# A minibinder against a putative addiction module antidote protein

The target is a putative addiction module antidote protein from Alloscardovia macacae.

Target sequence: MIFMRKFDPSRHLTSPEAIAAYLNETLKMDDTEAFISALGDVAKAQGMSEIAKRAGVRRESLYKSLSSDGNPQFSTIIKVLNALDVEFDMHPVHSEQPIYA

Starting binder sequence: SDKEELKALRQALINKDAKKAMKILRRRFKRLKKQGKVSPEDEEIFNEGMEEAKTNPEMRFKVLIFLAAFLPELQ

The two are predicted to dock like this:
């Protein structure tokens, strides 16, 4: 395909449902980098400059923080989620051990 | 079943087993298409993503995770 080397998930994150599904799936991967990178894709899809403005951070700093090898502070993650109108929804983890084996 | 397939897909992605993840994704896509749940635009996106995952190791799992979330049964 002519542009396969430029496949970019952010081009396809056009609905709130797609955004939430993508972020939620990365949270299940036991891979913090996957989540951070996905958050960057979503921010890019919405407009990196606008998201940075709403989150109260510099655009170039946000771009670096949300790369796959970025390490943003958790407060930065929360500010970005708020800027995206997305929230965490926490659920208890089910027991992985038999109760009375 | 559909629930067991989704579980296996997620586990393959957690385990970084690209071959298995891609096999499950192709099977799932084919089924959704047969059910009339795949638009031409969705098919183009899926095919582009699968090719990127096949040919670009740096983007492989990011794209596979995106495709797992992209298919209607996971959204």
């Amino acid at each position: 395909m002519i542009f396969m080397r430029k496949f970019d998930p952010s081009r396809h994150l056009t609905s709130p449902e797609a955004i939430a599904a993508y972020l939620n799936e990365t949270l299940k991967m036991d891979d913090t980098e996957a989540f951070i990178s996905a958050l960057g894709d979503v921010a890019k899809a919405q407009g990196m400059s606008e998201i940075a403005k709403r989150a109260g951070v510099r655009r170039e700093s946000l771009y670096k923080s949300l790369s796959s090898d970025g390490n943003p502070q958790f407060s930065t993650i929360i500010k970005v989620l708020n800027a995206l109108d997305v929230e965490f929804d926490m659920h208890p983890v089910h027991s992985e051990q038999p109760i009375y084996a | 079943s559909d629930k067991e397939e989704l579980k296996a897909l997620r586990q393959a992605l957690i385990n970084k087993d690209a071959k298995k993840a891609m096999k499950i994704l192709r099977r799932r896509f084919k089924r959704l298409k047969k059910q009339g749940k795949v638009s031409p635009e969705d098919e183009e996106i899926f095919n582009e993503g699968m090719e990127e995952a096949k040919t670009n190791p740096e983007m492989r799992f990011k794209v596979l995770i995106f495709l797992a979330a992209f298919l209607p049964e996971l959204q």

All structures and binding changes described here are a computer model's predictions, not measurements.

## The patch around target Phe7 and Tyr22

The first mutant, N47S/E52A/V63K, ranked far lower than the starting design, which remained the parent sequence for further substitutions. Binder Glu52 in helix 3 and Val63 in helix 4 had both rested against target Phe7, while Asn47 had no steady partner. The mutant could not be placed reliably on the target. Shortening one neighbor of that aromatic ring and charging another may have spoiled its nonpolar surroundings.

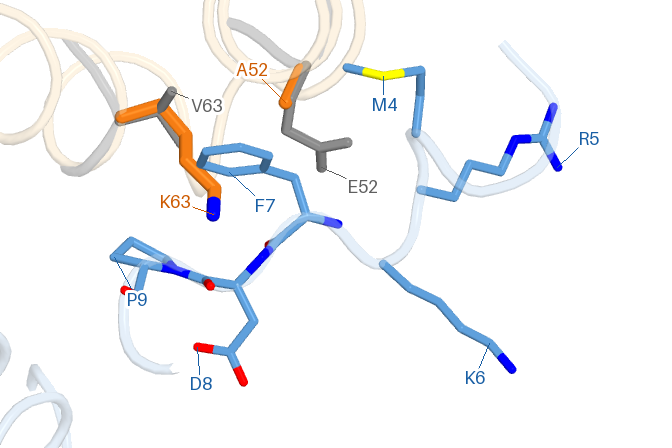
E52A and V63K laid onto the earlier design's pose near target Arg5 and Phe7, with old side chains gray, new ones orange and target residues blue. Each close-up shows one of several predicted models, with close polar atoms joined by dashes; the text follows the consensus of the predictions, so the two can differ.

E48K/F66M also ranked far lower. Binder Glu48 had touched target Phe7, and Phe66, in helix 4, had nestled among target Phe7, Pro9, His12, Leu13 and Tyr22. No dependable pose emerged, but flexible methionine was plausibly a poor stand-in for a flat ring.

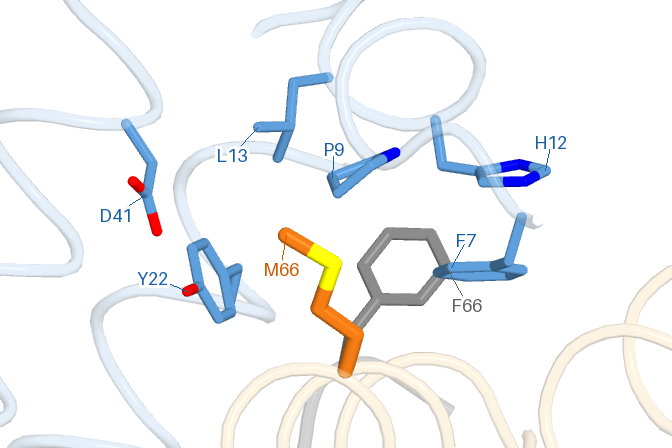
F66M with target Phe7, Pro9, His12, Leu13 and Tyr22.

With I14K/F66L/A69Y, the ranking fell and the pose shifted. Binder Leu66 no longer reached target His12 or Leu13, and bulky Tyr69 kept alanine's contact with target Ala21 but lost Glu25. In helix 1, Lys14 only grazed target Met29, where isoleucine had packed. Poorer nonpolar packing could explain the drop.

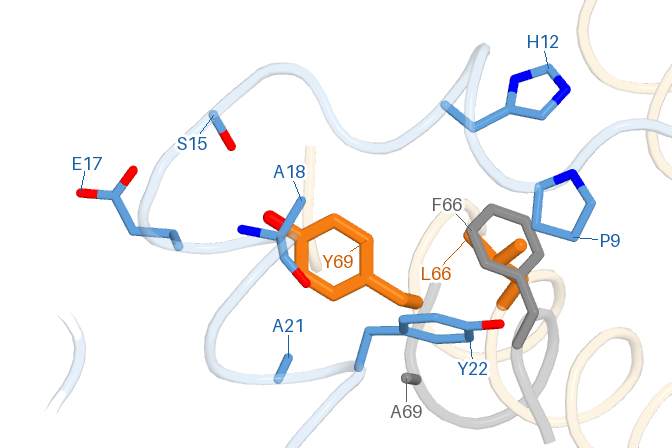
F66L and A69Y near target Pro9, His12, Ala21 and Tyr22.

K62V/F66H landed far below the parent sequence, without a trustworthy pose. Binder Lys62 in helix 4 had lain against target Pro9, hydrogen-bonded to Ser37 and formed a salt bridge with Asp41. Valine can make neither polar interaction, and histidine at 66 offered a smaller, more polar ring, so either change could have hurt.

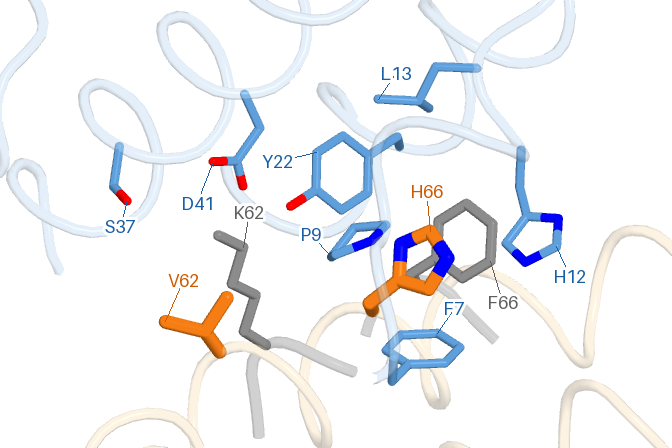
F66H and K62V among target Phe7, Pro9, Tyr22, Ser37 and Asp41.

The mutant I45V/E48D/A69K ranked much lower too, and its placement was uncertain. In helix 3, Ile45 had covered target Phe7 and His12, with Glu48 also on Phe7, and each was shortened by a carbon. Lysine at 69 may also have crowded the snug spot against target Ala21 and Glu25.

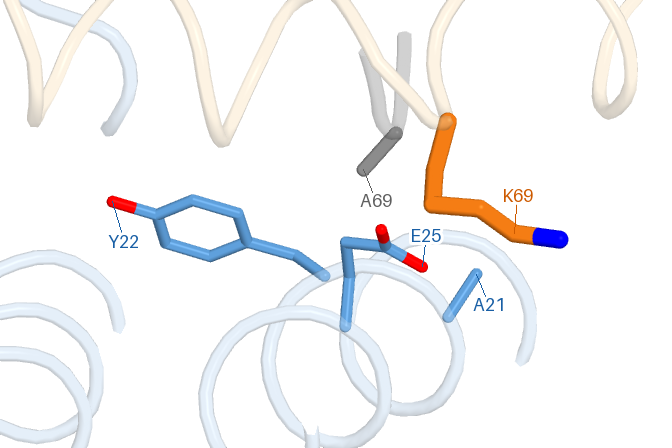
A69K beside target Ala21, Tyr22 and Glu25.

A steep fall in rank followed L13V/E44Y/F66I. Binder Val13 still touched target Met29, and position 44 stayed clear of the target. Ile66, however, kept only target Pro9 and Tyr22, and the pose moved. The branched side chain apparently could not span the patch as phenylalanine had.

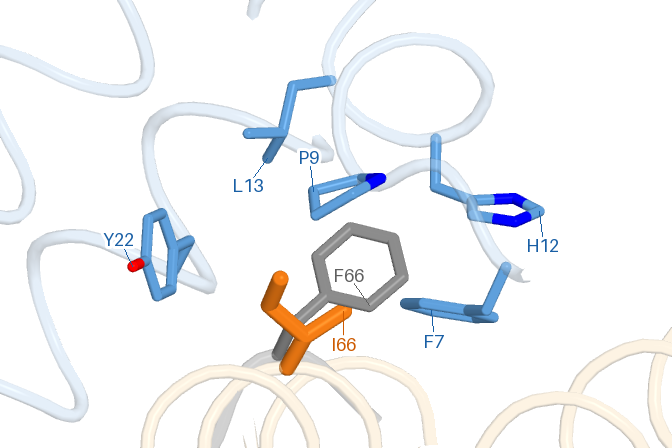
F66I with target Phe7, Pro9, His12, Leu13 and Tyr22.

## The flanks at target Glu25 and Met29

R10W/E52F ranked far lower than the parent sequence. Binder Arg10 in helix 1 had formed a salt bridge with target Glu25, despite lying near the like-charged Lys28, and Glu52 had leaned on target Arg5 and Phe7. Two large rings in place of exposed charges may have fitted badly, though no reliable pose was available to show it.

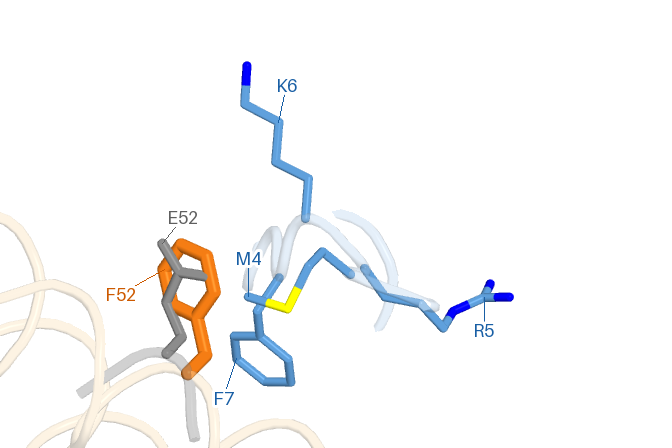
E52F near target Arg5, Lys6 and Phe7.

For I45V/I65E, the drop in rank was again large. Binder Val45 preserved the contacts with target Phe7 and His12. In helix 4, Ile65 had packed against target Glu25, Thr26 and Met29, but glutamate retained only Met29. A negative charge near Glu25, replacing a hydrophobic side chain, was the likelier culprit.

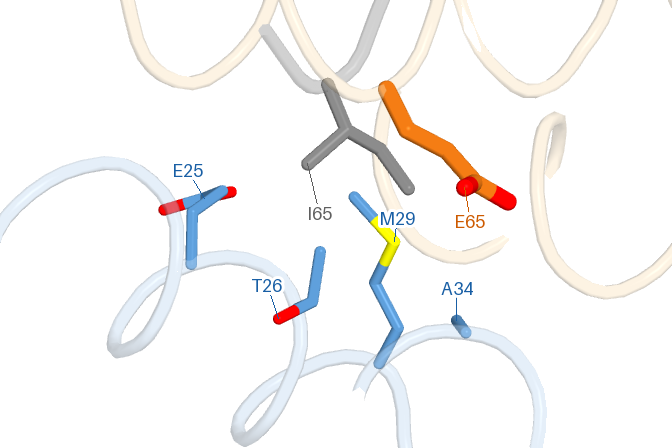
I65E with target Glu25, Thr26, Met29 and Ala34.

I14L/E51G/F66Y ranked lower. Binder Tyr66 kept all of phenylalanine's partners, but Leu14 moved from target Met29 to Asp31. Binder Lys16 lost its salt bridge to Asp31, and Lys62 its hydrogen bond to target Ser37. Gly51 made no contact, though glycine can loosen a helix. The cost could not be pinned on the added hydroxyl alone.

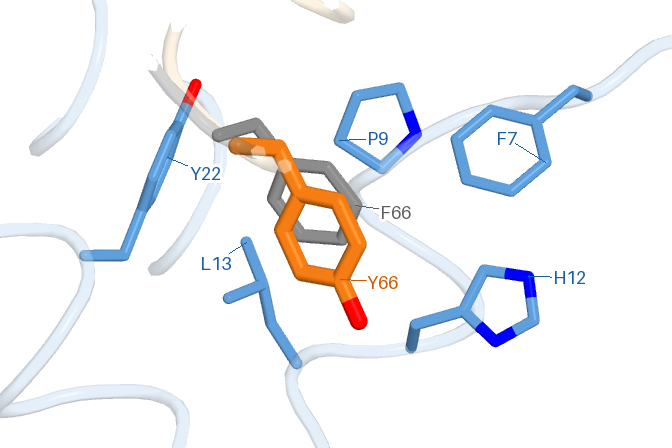
F66Y among target Phe7, Pro9, His12, Leu13 and Tyr22.

A68K/E73V ranked higher and became the parent sequence. Neither helix 4 position had been in steady contact before. Now binder Lys68 lay along target Glu25 and formed a salt bridge with it, while Val73 stayed free. The new charge pair was the most plausible source of the gain, although binder Phe70 also picked up target His12 and Ala18.

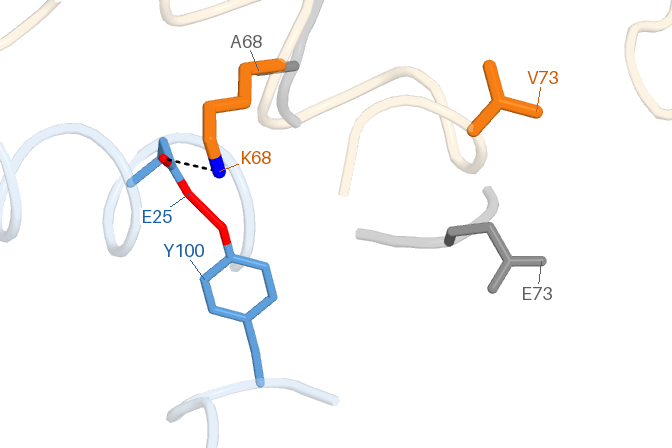
A68K and E73V with target Glu25 and Tyr100.

## The target's N-terminal loop and neighboring helices

The ranking rose with E52T/N56D/P72H, and this mutant was carried forward in turn. Binder Thr52 stayed against target Phe7 without the backbone hydrogen bond that Glu52 had made in the parent sequence. Asp56, in a loop, brushed target Lys6 as asparagine had, and His72 just reached target Ala21. These contacts did not explain the gain, though removing proline may have steadied helix 4.

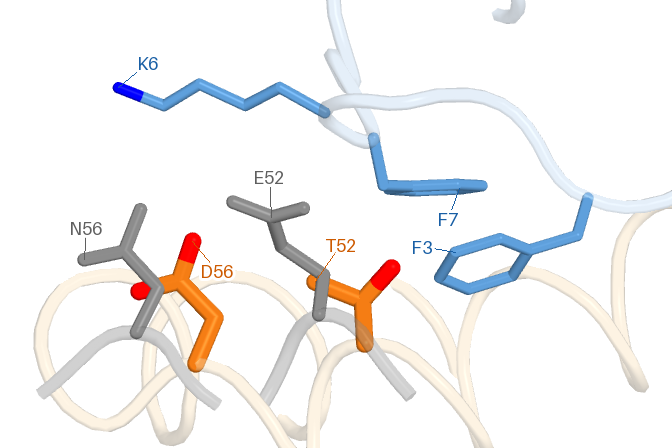
E52T and N56D near target Phe3, Lys6 and Phe7.

Against this new parent sequence, R10F/E48K/F66L ranked far lower. Binder Phe10 replaced a like-charge encounter with packing on target Lys28, Met29 and Ile99, and Lys48 still touched target Phe7. Leu66 once more fell short of target His12 and Leu13, suggesting that added contacts at the edge could not repay a looser center.

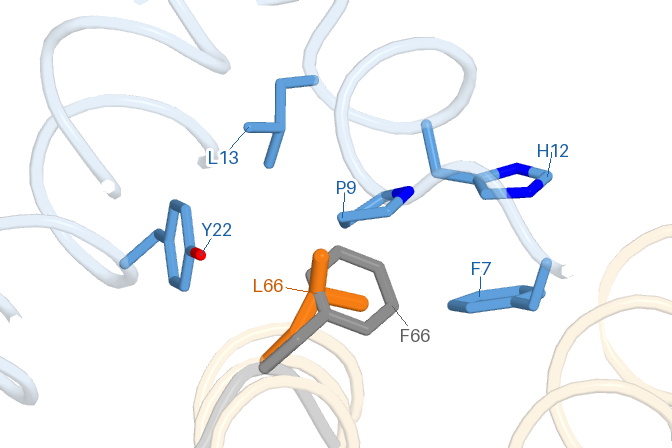
F66L with target Phe7, Pro9, His12, Leu13 and Tyr22.

L13T/E48V came out lower in the ranking. Binder Thr13 still met target Met29 and Val48 still met target Phe7, so the contacts gave little explanation. Both new side chains branch near the backbone, which generally suits helices less well.

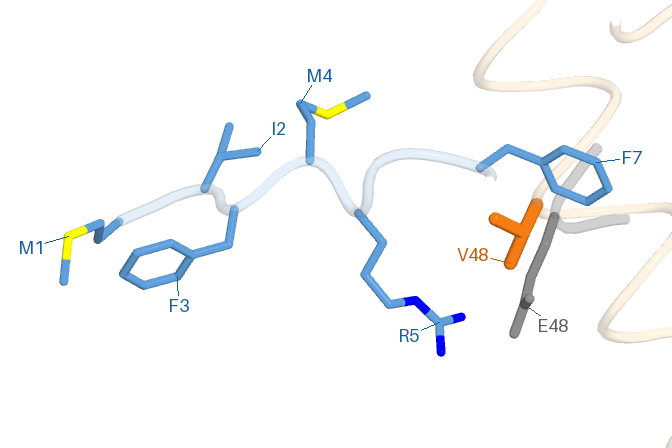
E48V near target Met4, Arg5 and Phe7.

The pair L13I/A69P likewise ranked lower. Binder Ile13 remained on target Met29, and Pro69 kept alanine's contacts with target Ala21, Tyr22 and Glu25. Nearby, binder Ile65 lost target Glu25 and Thr26, perhaps because proline, which cannot donate a backbone hydrogen bond, distorted helix 4.

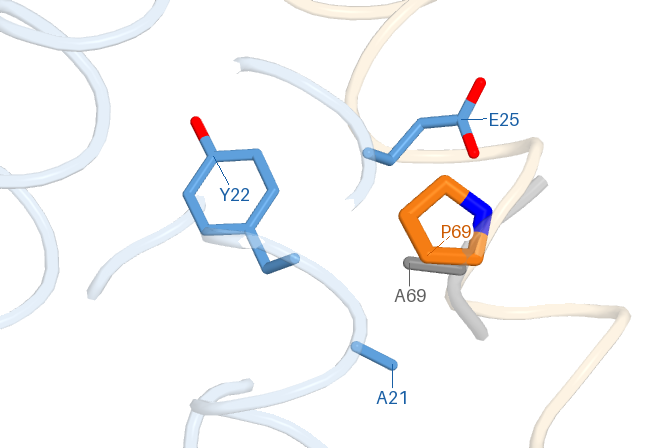
A69P beside target Ala21, Tyr22 and Glu25.

E44Q/K62M/I65K ranked much lower than the parent sequence. Binder Gln44, like glutamate, made no steady contact. Met62 packed against target Tyr22, Ala34, Ser37 and Ala38 but gave up the hydrogen bond to Ser37 and the salt bridge to Asp41. Lys65 gained a salt bridge to target Asp31 and lost contact with Glu25. The original arrangement, charged at 62 and hydrophobic at 65, seemed to suit this surface better.

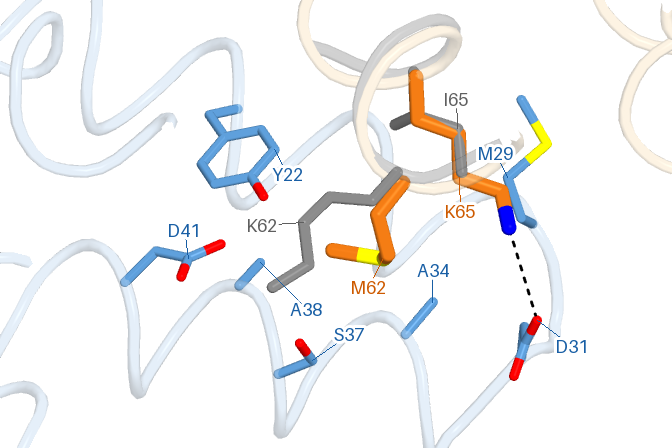
K62M and I65K with target Tyr22, Met29, Asp31, Ser37 and Asp41.

L13F/E48I brought a large loss in rank. Binder Phe13 and Ile48 kept their respective partners, target Met29 and Phe7, but binder Ile14 lost Met29. The larger ring may have displaced its neighbor, although the contacts hardly accounted for so big a drop.

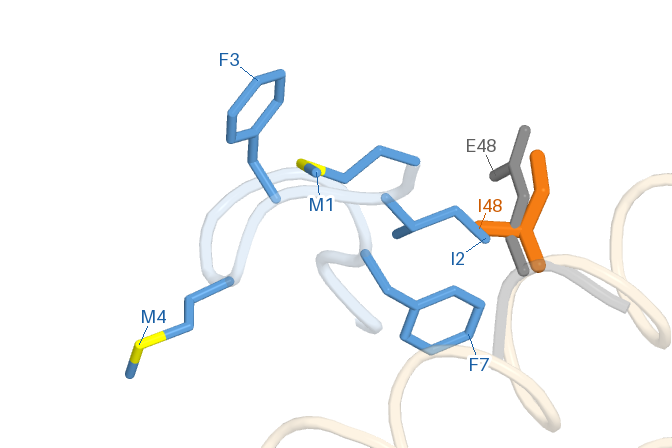
E48I near target Phe3, Met4 and Phe7.

## What the target wants from a binder

The best design combined A68K/E73V with E52T/N56D/P72H. It ranked far higher than the start, and its interface was predicted with confidence.

Final binder sequence: SDKEELKALRQALINKDAKKAMKILRRRFKRLKKQGKVSPEDEEIFNEGMETAKTDPEMRFKVLIFLKAFLHVLQ

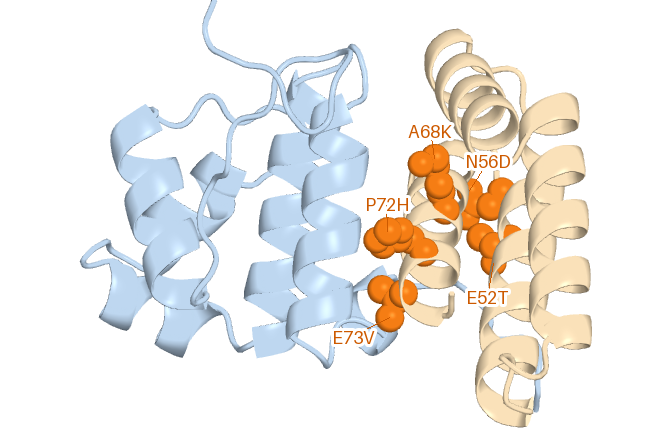
The final complex, with the target pale blue, the binder pale orange and side chains that differ from the start as orange spheres.

Because substitutions always came in groups, preferences at single positions are inferences. The predictions favor phenylalanine at binder position 66, spanning target Phe7, Pro9, His12, Leu13 and Tyr22; every mutant that replaced it ranked lower, even with tyrosine. Around it, they favor binder Ile45, Val63 and the carbon portions of Glu48 and Thr52 against target Phe7, with Leu13, Ile14 and Ile65 covering target Met29. Position 69 appears to need a small, helix-friendly alanine.

The favored charges are two binder lysines: Lys62 for target Ser37 and Asp41, and Lys68 for target Glu25. The predictions argue against charges at binder positions 63 and 65, an uncharged side chain at 62, large rings at 10, and bulk or proline at 69. Even swaps at 13 and 48 that kept their contacts appeared only in lower-ranked mutants, so touching the same target residues was no guarantee of equal predicted binding.